# Reading a nanobody interface on a PqqD family protein

The binder covers a mostly helical surface of a PqqD family protein from Halobacteriovorax, where nonpolar side chains lie among charged ones beside a short loop. This binder is a nanobody, whose recognition loops are CDR1, CDR2 and CDR3. All structures and binding effects here are computed estimates, untested by experiment.

Target sequence: MSELQINEGLKLQKCDDVVSRKNANDIIVLMKMDDSSSFFKINGVAAEVWDLLSDGKSVKEVLDQLEGEYNVTREVLLGDVSKLITQLVDKNLAVTA

Starting nanobody: EVQLLESGGGLVQAGDSLRLSCAASGRTSGIYMAGWFRQAPGKEREFVAAITSVLGFTYYADSVKGRFTISRDNAKNTVYLQMNSLKPEDTAIYYCAATTNVNIFGPLPEEKVNYWGQGTQVTVSS

Predicted complex (target, then binder):
């Protein structure tokens, strides 16, 4: 079993063929333009992370902000953020930049 | 240094629902995943469900998918297990479990658990 290693300098970019929409409850829906049956919902803290990454923030900048908002270690934050990034890349919703 | 306290167990009938709570206290900032294992009489302890601390990714054993829901209240440092459509086969001691290991991508392996609760009995009569 292999793991994706994500360093703090990493940035993401939403794929050009992906549409992003945020509703009034802070739920973000990602959908590929060519596959309307396959969409990915992001809510809560994951939506906050997506907003920061899609705005061009690095993983470091995301961790710096979340560390001040949540009572968890930076190691825990990086682990959980890395899981989201891995899912986005695996589903071809974002690419590393 | 981390203590896990389960509550909500009891005796119910098949088809009933029950909600377990696990309150964490102490130095909880290092907890990456928390969840539930269970042990039926004469059987090995098995994974039930887990949730990650910040982004809330969830994992379920196949035997409980669609019936059990794990959730988390970060303000209360509490993890919940909502158990619906209970069956006699769900009878077990349910243990809260937590890990500080951030390299887990999937269900929580028992050997990676750092903290265990004392367990709470759930008995489902037919």
């Amino acid at each position: 079993m292999s793991e994706l290693q994500i360093n703090e300098g990493l940035k993401l970019q939403k794929c050009d063929d992906v549409v992003s929409r945020k509703n009034a409850n802070d739920i973000i829906v990602l959908m590929k333009m060519d596959d309307s049956s396959s969409f990915f919902k992001i809510n809560g803290v994951a939506a906050e992370v997506w907003d920061l990454l899609s705005d061009g923030k690095s993983v470091k900048e995301v961790l710096d902000q979340l560390e001040g908002e949540y009572n968890v270690t930076r190691e825990v934050l990086l682990g959980d953020v890395s899981k989201l990034i891995t899912q986005l890349v695996d589903k071809n919703l974002a690419v590393t930049a | 240094e981390v203590q896990l306290l389960e509550s909500g167990g009891g005796l119910v009938q098949a088809g009933d629902s029950l909600r377990l709570s696990c309150a964490a206290s102490g130095r909880t900032s290092g907890i990456y995943m928390a969840g539930w294992f269970r042990q039926a009489p004469g059987k090995e302890r098995e994974f039930v469900a887990a949730i990650t601390s910040v982004l809330g990714f969830t994992y379920y054993a196949d035997s409980v998918k669609g019936r059990f829901t794990i959730s988390r209240d970060n303000a209360k440092n509490t993890v919940y297990l909502q158990m619906n459509s209970l069956k006699p086969e769900d009878t077990a001691i349910y243990y809260c479990a937590a890990t500080t290991n951030v390299n887990i991508f999937g269900p929580l392996p028992e050997e990676k658990v750092n903290y265990w609760g004392q367990g709470t009995q759930v008995t489902v009569s037919s």

Numbering runs sequentially along each chain. Substitutions are always in the binder, and each mutant is built on and compared with the baseline, the best design so far.

## T52D

Binder Thr52, in CDR2, hydrogen-bonds to target Asp80 and rests against Lys83. The mutant's predicted affinity is far below the baseline's. No reliable bound arrangement emerges, plausibly because a carboxylate replaces the hydrogen-bond donor and repels Asp80.

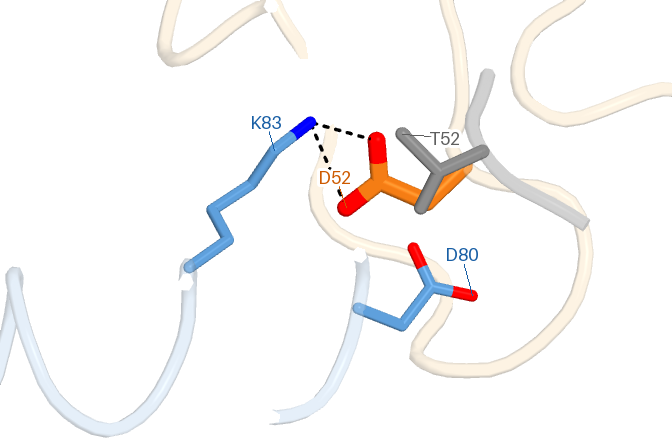
T52D beside Asp80 and Lys83, with the old side chain gray, the new one orange and target residues blue. These views use one predicted model apiece and draw its polar contacts as dashes; only those that persist from model to model count as bonds in the text.

## S29P, G30V and F57E

In CDR1, Ser29 meets target Asn71 and Val72 and bonds backbone to backbone with Thr73, while Gly30 grazes Thr73 and Val76. CDR2's Phe57 covers target Lys83, Leu84 and Gln87.

With these substitutions, the binder is predicted to hold much less firmly, and its placement is uncertain. Proline could disturb the backbone pairing, or glutamate could suit Leu84 poorly.

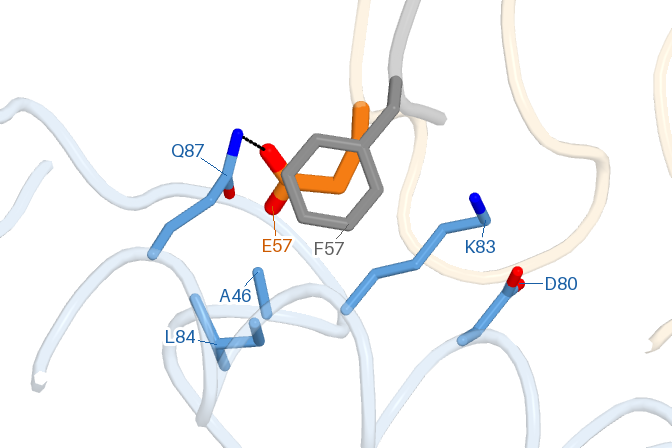
F57E near target Lys83, Leu84 and Gln87.

## G30H, I31V and Y32F

In CDR1, Gly30 skims target Thr73 and Val76, Ile31 brushes Val76, and Tyr32 lies across Val76, Gly79, Asp80 and Lys83.

Think of this trio as a predicted upgrade, and the new baseline. His30 settles against Thr73, while Val31 and Phe32 keep their predecessors' partners. Binder Val54 also gains target Tyr70, and Leu55 gains Val81. Closer packing may explain the benefit, though no single substitution can be credited.

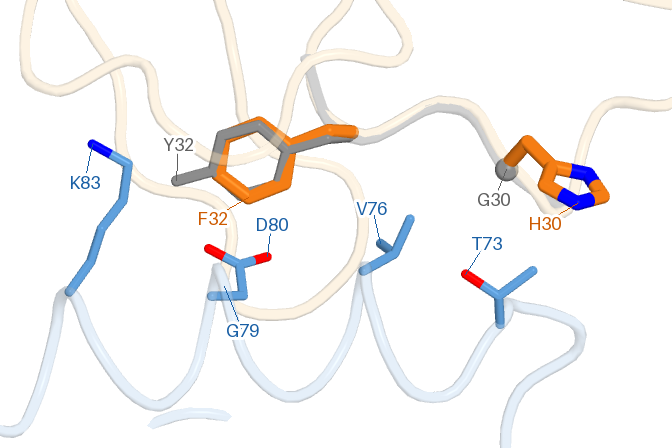
Y32F and G30H with target Thr73, Val76, Gly79, Asp80 and Lys83.

## F57L

The ring of binder Phe57 spans target Lys83, Leu84 and Gln87. The takeaway is that modelled binding improves, so Leu57 joins the baseline.

Leucine keeps Lys83 and Leu84 but releases Gln87. Binder Met33 and Tyr59 now press against Lys83, and Tyr59 hydrogen-bonds to Gln87, while Val54 loses its packing with Asp80 and Phe105 with Lys83. Leucine's shape may let its neighbors settle better.

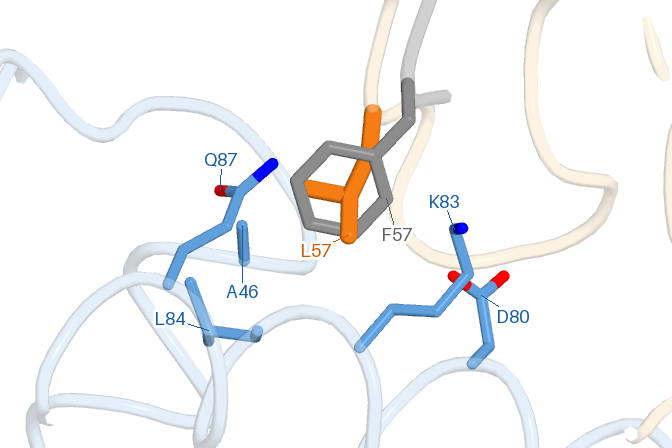
F57L beside target Lys83, Leu84 and Gln87.

## G106Q

CDR3's Gly106 makes a backbone hydrogen bond to target Lys83. The mutant's computed affinity is about the same, and the baseline stands. Gln106 only grazes Lys83, which also loses its bond to binder Tyr59, suggesting that both bonds are dispensable.

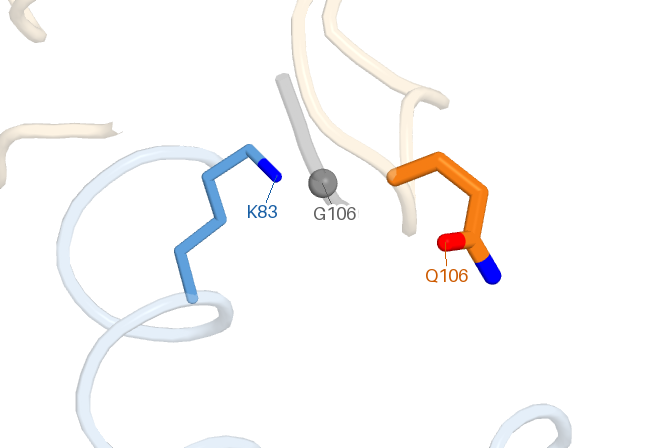
G106Q next to target Lys83.

## F32D, M33F and L55I

Binder Phe32 covers target Val76, Gly79, Asp80 and Lys83, and Met33 touches Lys83. CDR2's Leu55 nestles among Val45, Ala46, Val49, Val81 and Leu84, its backbone bonded to Asp80.

With these changes, the modelled hold is far weaker. Asp32 forms a salt bridge with Lys83 but sits near the like charge of Asp80. Phe33 finds no stable partner, and Ile55 loses Val45 and Val49. Repulsion and lost nonpolar packing probably outweigh the salt bridge.

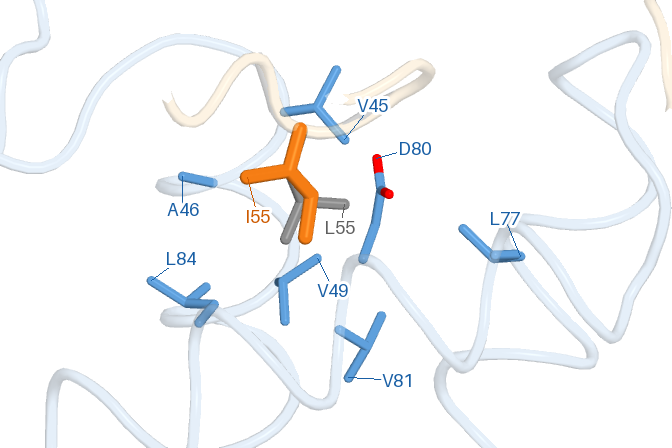
L55I among target Val45, Ala46, Val49, Val81 and Leu84.

## Y59T and F105N

CDR2's Tyr59 hydrogen-bonds to target Lys83 and Gln87, while CDR3's Phe105 skims Ser82, Lys83 and Thr86. Count the pair as a predicted upgrade, which becomes the baseline.

Thr59 merely brushes Lys83, and Asn105 brushes Lys83 and Thr86. Binder Phe32 and Gly106 also lose their interactions with Lys83. The contacts do not explain the gain.

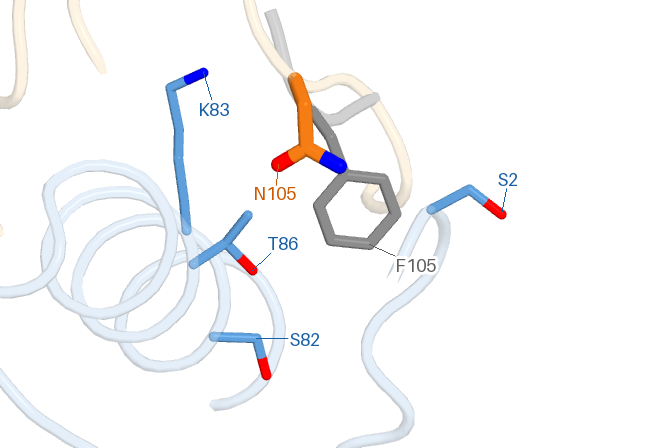
F105N near target Ser82, Lys83 and Thr86.

## V31I, L57F and K112D

Binder Val31 grazes target Val76, Leu57 rests on Lys83 and Leu84, and CDR3's Lys112 has no lasting partner. Here, predicted binding deteriorates sharply.

Ile31 still only grazes Val76, Asp112 stays unengaged, and Phe57 reaches Gln87. Target Lys83 trades binder Met33 and Ile104 for Phe32 and Asn105. That reshuffle may be costly, but the three effects cannot be separated here.

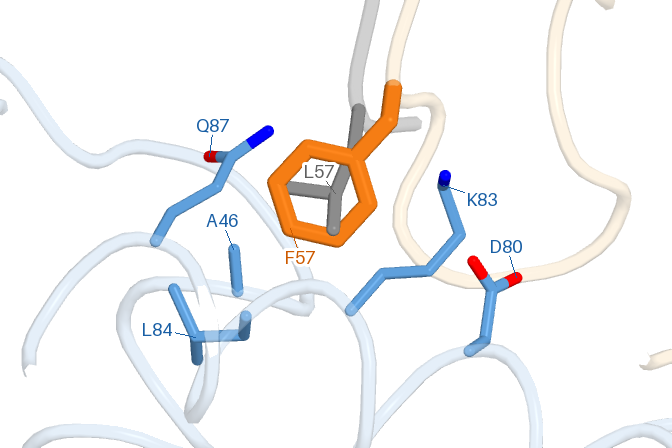
L57F with target Lys83, Leu84 and Gln87.

## T28I

Thr28, in CDR1, lightly touches target Asn71. The mutant's expected affinity is essentially unchanged, so threonine stays. Isoleucine makes the same glancing contact, and presumably buries too little surface to matter.

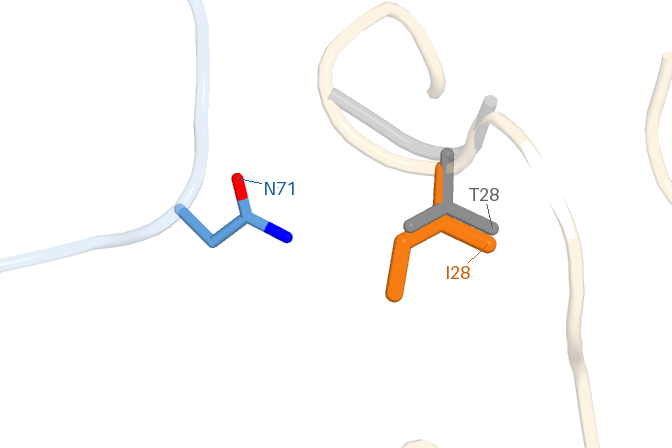
T28I beside target Asn71.

## V31K

Binder Val31 makes only slight contact with target Val76. With lysine here, the binder is predicted to hold far less firmly, and it finds no dependable position. A long, charged side chain may fit badly near Val76 or disturb CDR1, so light contact need not mean freedom to vary.

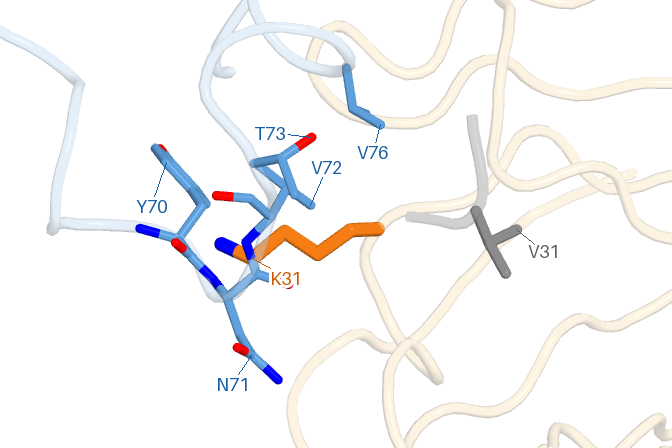
V31K laid onto the earlier design's pose, near target Tyr70, Val72 and Val76.

## T28I and L57V

Binder Thr28 brushes target Asn71, and Leu57 leans on Lys83 and Leu84. Think of this pair as a predicted downgrade.

Ile28 still brushes Asn71, Val57 adds Gln87, and binder Val54 gains Val45. Since T28I alone is neutral, valine is the likely cause. Shorter and branched near the backbone, it may fit less snugly despite having more partners.

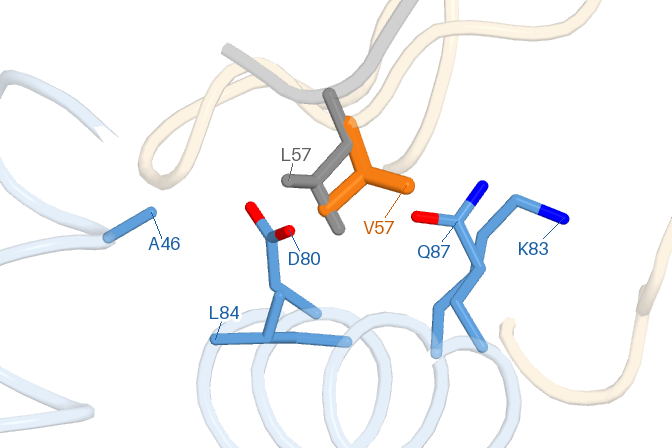
L57V against target Lys83, Leu84 and Gln87.

## L55P, L57K and G106I

Binder Leu55 fills the nonpolar patch around target Val45 and Val81 and bonds to Asp80. Leu57 meets Lys83 and Leu84, and Gly106 skims Lys83.

The upshot is that computed binding falls steeply, leaving no trustworthy complex. Proline lacks the backbone NH that can bond to Asp80, and Lys57 would bring positive charge toward Lys83; either could contribute.

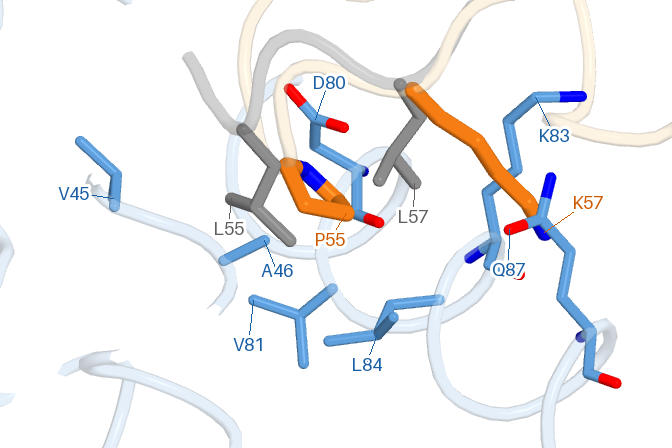
L55P and L57K laid onto the earlier design's pose, near target Val45, Asp80, Lys83 and Leu84.

## S29D and L57V

Binder Ser29 touches target Asn71 and Val72 and pairs with the Thr73 backbone, while Leu57 contacts Lys83 and Leu84. This mutant's predicted affinity is lower than the baseline's.

Asp29 keeps Asn71 and the backbone bond but loses Val72, and Val57 again reaches Gln87. Both mutants carrying Val57 fall behind, which points to valine and leaves the aspartate's effect unclear.

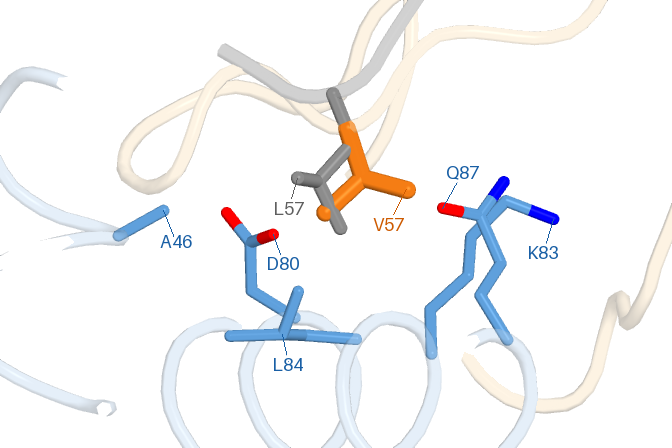
L57V near target Lys83, Leu84 and Gln87.

## L57F

Binder Leu57 sits against target Lys83 and Leu84. With phenylalanine restored on its own, the modelled hold is weaker.

The ring regains Gln87, and Lys83 picks up binder Phe32 and Asn105 while losing Met33. This agrees with the earlier F57L result and suggests that fit matters more than reach. The decline is milder than with V31I and K112D included, so one or both probably add a cost.

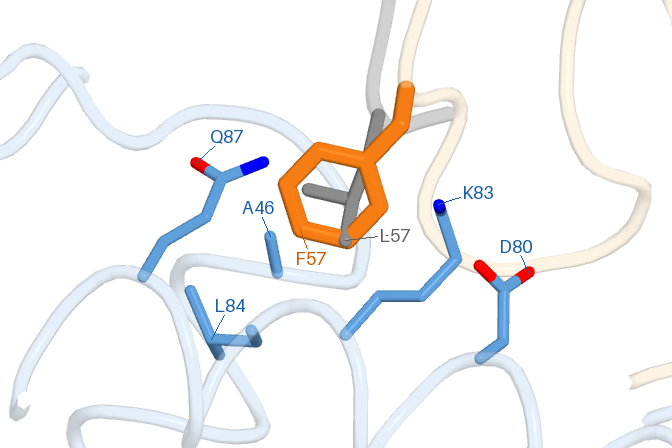
L57F alongside target Lys83, Leu84 and Gln87.

## V54A, L55T and I104N

CDR2's Val54 contacts target Tyr70, Val72 and Leu77, Leu55 occupies the adjacent nonpolar patch, and both bond to Asp80 through their backbones. CDR3's Ile104 makes a backbone bond to Lys83.

Regard this set as a large predicted downgrade. Ala54 loses Tyr70 and Val72, Thr55 loses Val45, Val49, Val81 and Leu84, and Asn104 loses the Lys83 bond. The backbone bonds to Asp80 survive and Thr55 adds another hydrogen bond there, apparently too little to replace the nonpolar packing.

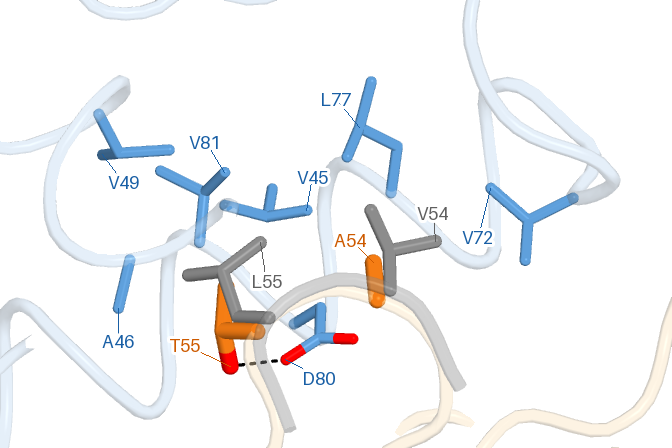
L55T and V54A among target Val45, Val49, Val72, Leu77, Asp80 and Val81.

## S29Y, T52E and V102I

Binder Ser29 lies along target Asn71 to Thr73, Thr52 bonds to Asp80, and CDR3's Val102 rests on Glu75 and Val76. The takeaway is that expected binding deteriorates greatly, with no convincing bound structure. Glu52 echoes T52D by putting an acid beside Asp80, though bulky Tyr29 or Ile102 might also crowd the interface.

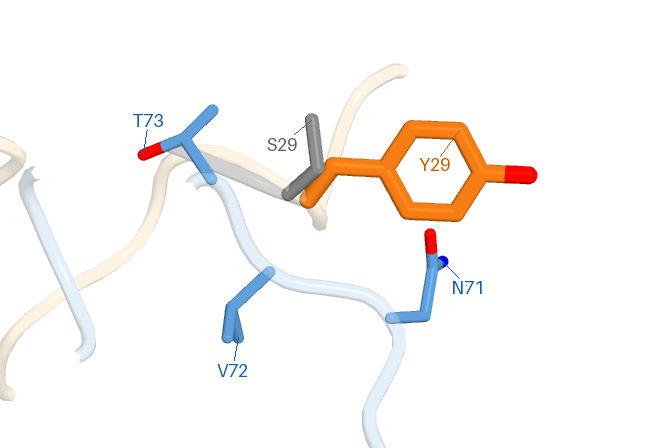
S29Y laid onto the earlier design's pose, beside target Asn71, Val72 and Thr73.

## T52N and L57A

Binder Thr52 hydrogen-bonds to target Asp80 and touches Lys83, while Leu57 covers Lys83 and Leu84. The mutant's predicted affinity is far lower, and its placement is unresolved. Asparagine is uncharged, so position 52 may need threonine's shape as well, but alanine's reduced coverage of Leu84 could also account for the loss.

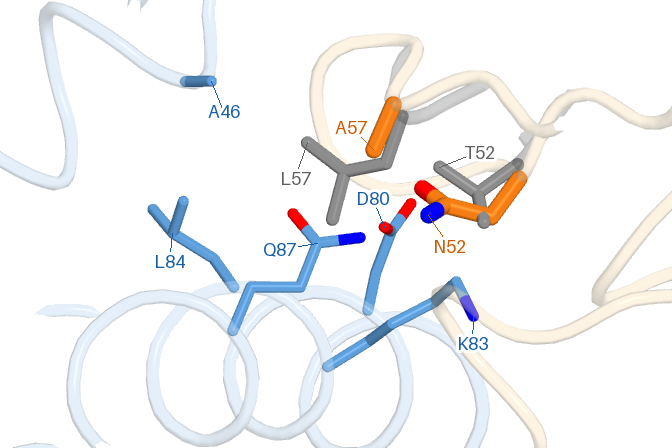
L57A and T52N laid onto the earlier design's pose, near target Asp80, Lys83 and Leu84.

## What this target wants from a binder

The best design carries G30H, I31V, Y32F, F57L, Y59T and F105N. It has a confidently modelled interface and is predicted to bind far better than the starting nanobody.

Final sequence: EVQLLESGGGLVQAGDSLRLSCAASGRTSHVFMAGWFRQAPGKEREFVAAITSVLGLTTYADSVKGRFTISRDNAKNTVYLQMNSLKPEDTAIYYCAATTNVNINGPLPEEKVNYWGQGTQVTVSS

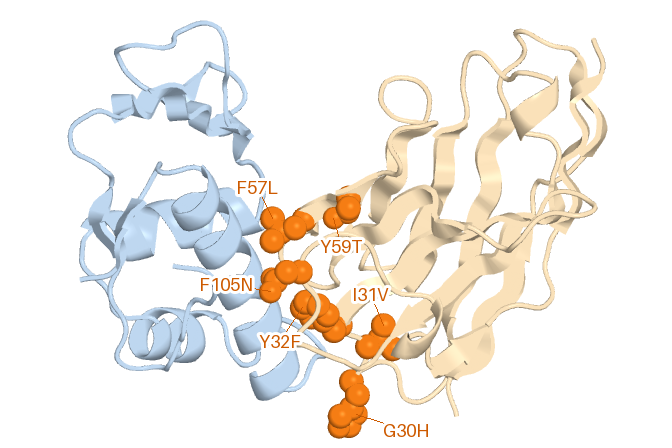
The final complex, with the target pale blue, the binder pale orange and side chains that differ from the start as orange spheres.

The predictions favor a CDR2 that surrounds target Asp80 with hydrogen bonds, from the small, neutral Thr52 and the backbones of Val54 and Leu55. Those last two side chains should stay nonpolar and large enough to cover target Tyr70, Val72 and Leu77, and the patch from Val45 to Leu84. At binder position 57, leucine outperforms phenylalanine and probably valine.

In CDR1, the favored arrangement pairs Ser29 with the target Thr73 backbone, sets His30 against Thr73 and Phe32 over Val76 and Gly79, and keeps Val31 compact and uncharged. Binder Met33 and the Ile104 backbone engage target Lys83, while Val102 covers Glu75 and Val76. Positions 28 and 106 tolerate change, and 59 and 105 together accept smaller polar residues.

The models argue against acids near target Asp80, lysine at binder position 31 and, less directly, prolines where the backbone makes hydrogen bonds. An extra polar contact appears to be a poor trade for well-fitted nonpolar packing.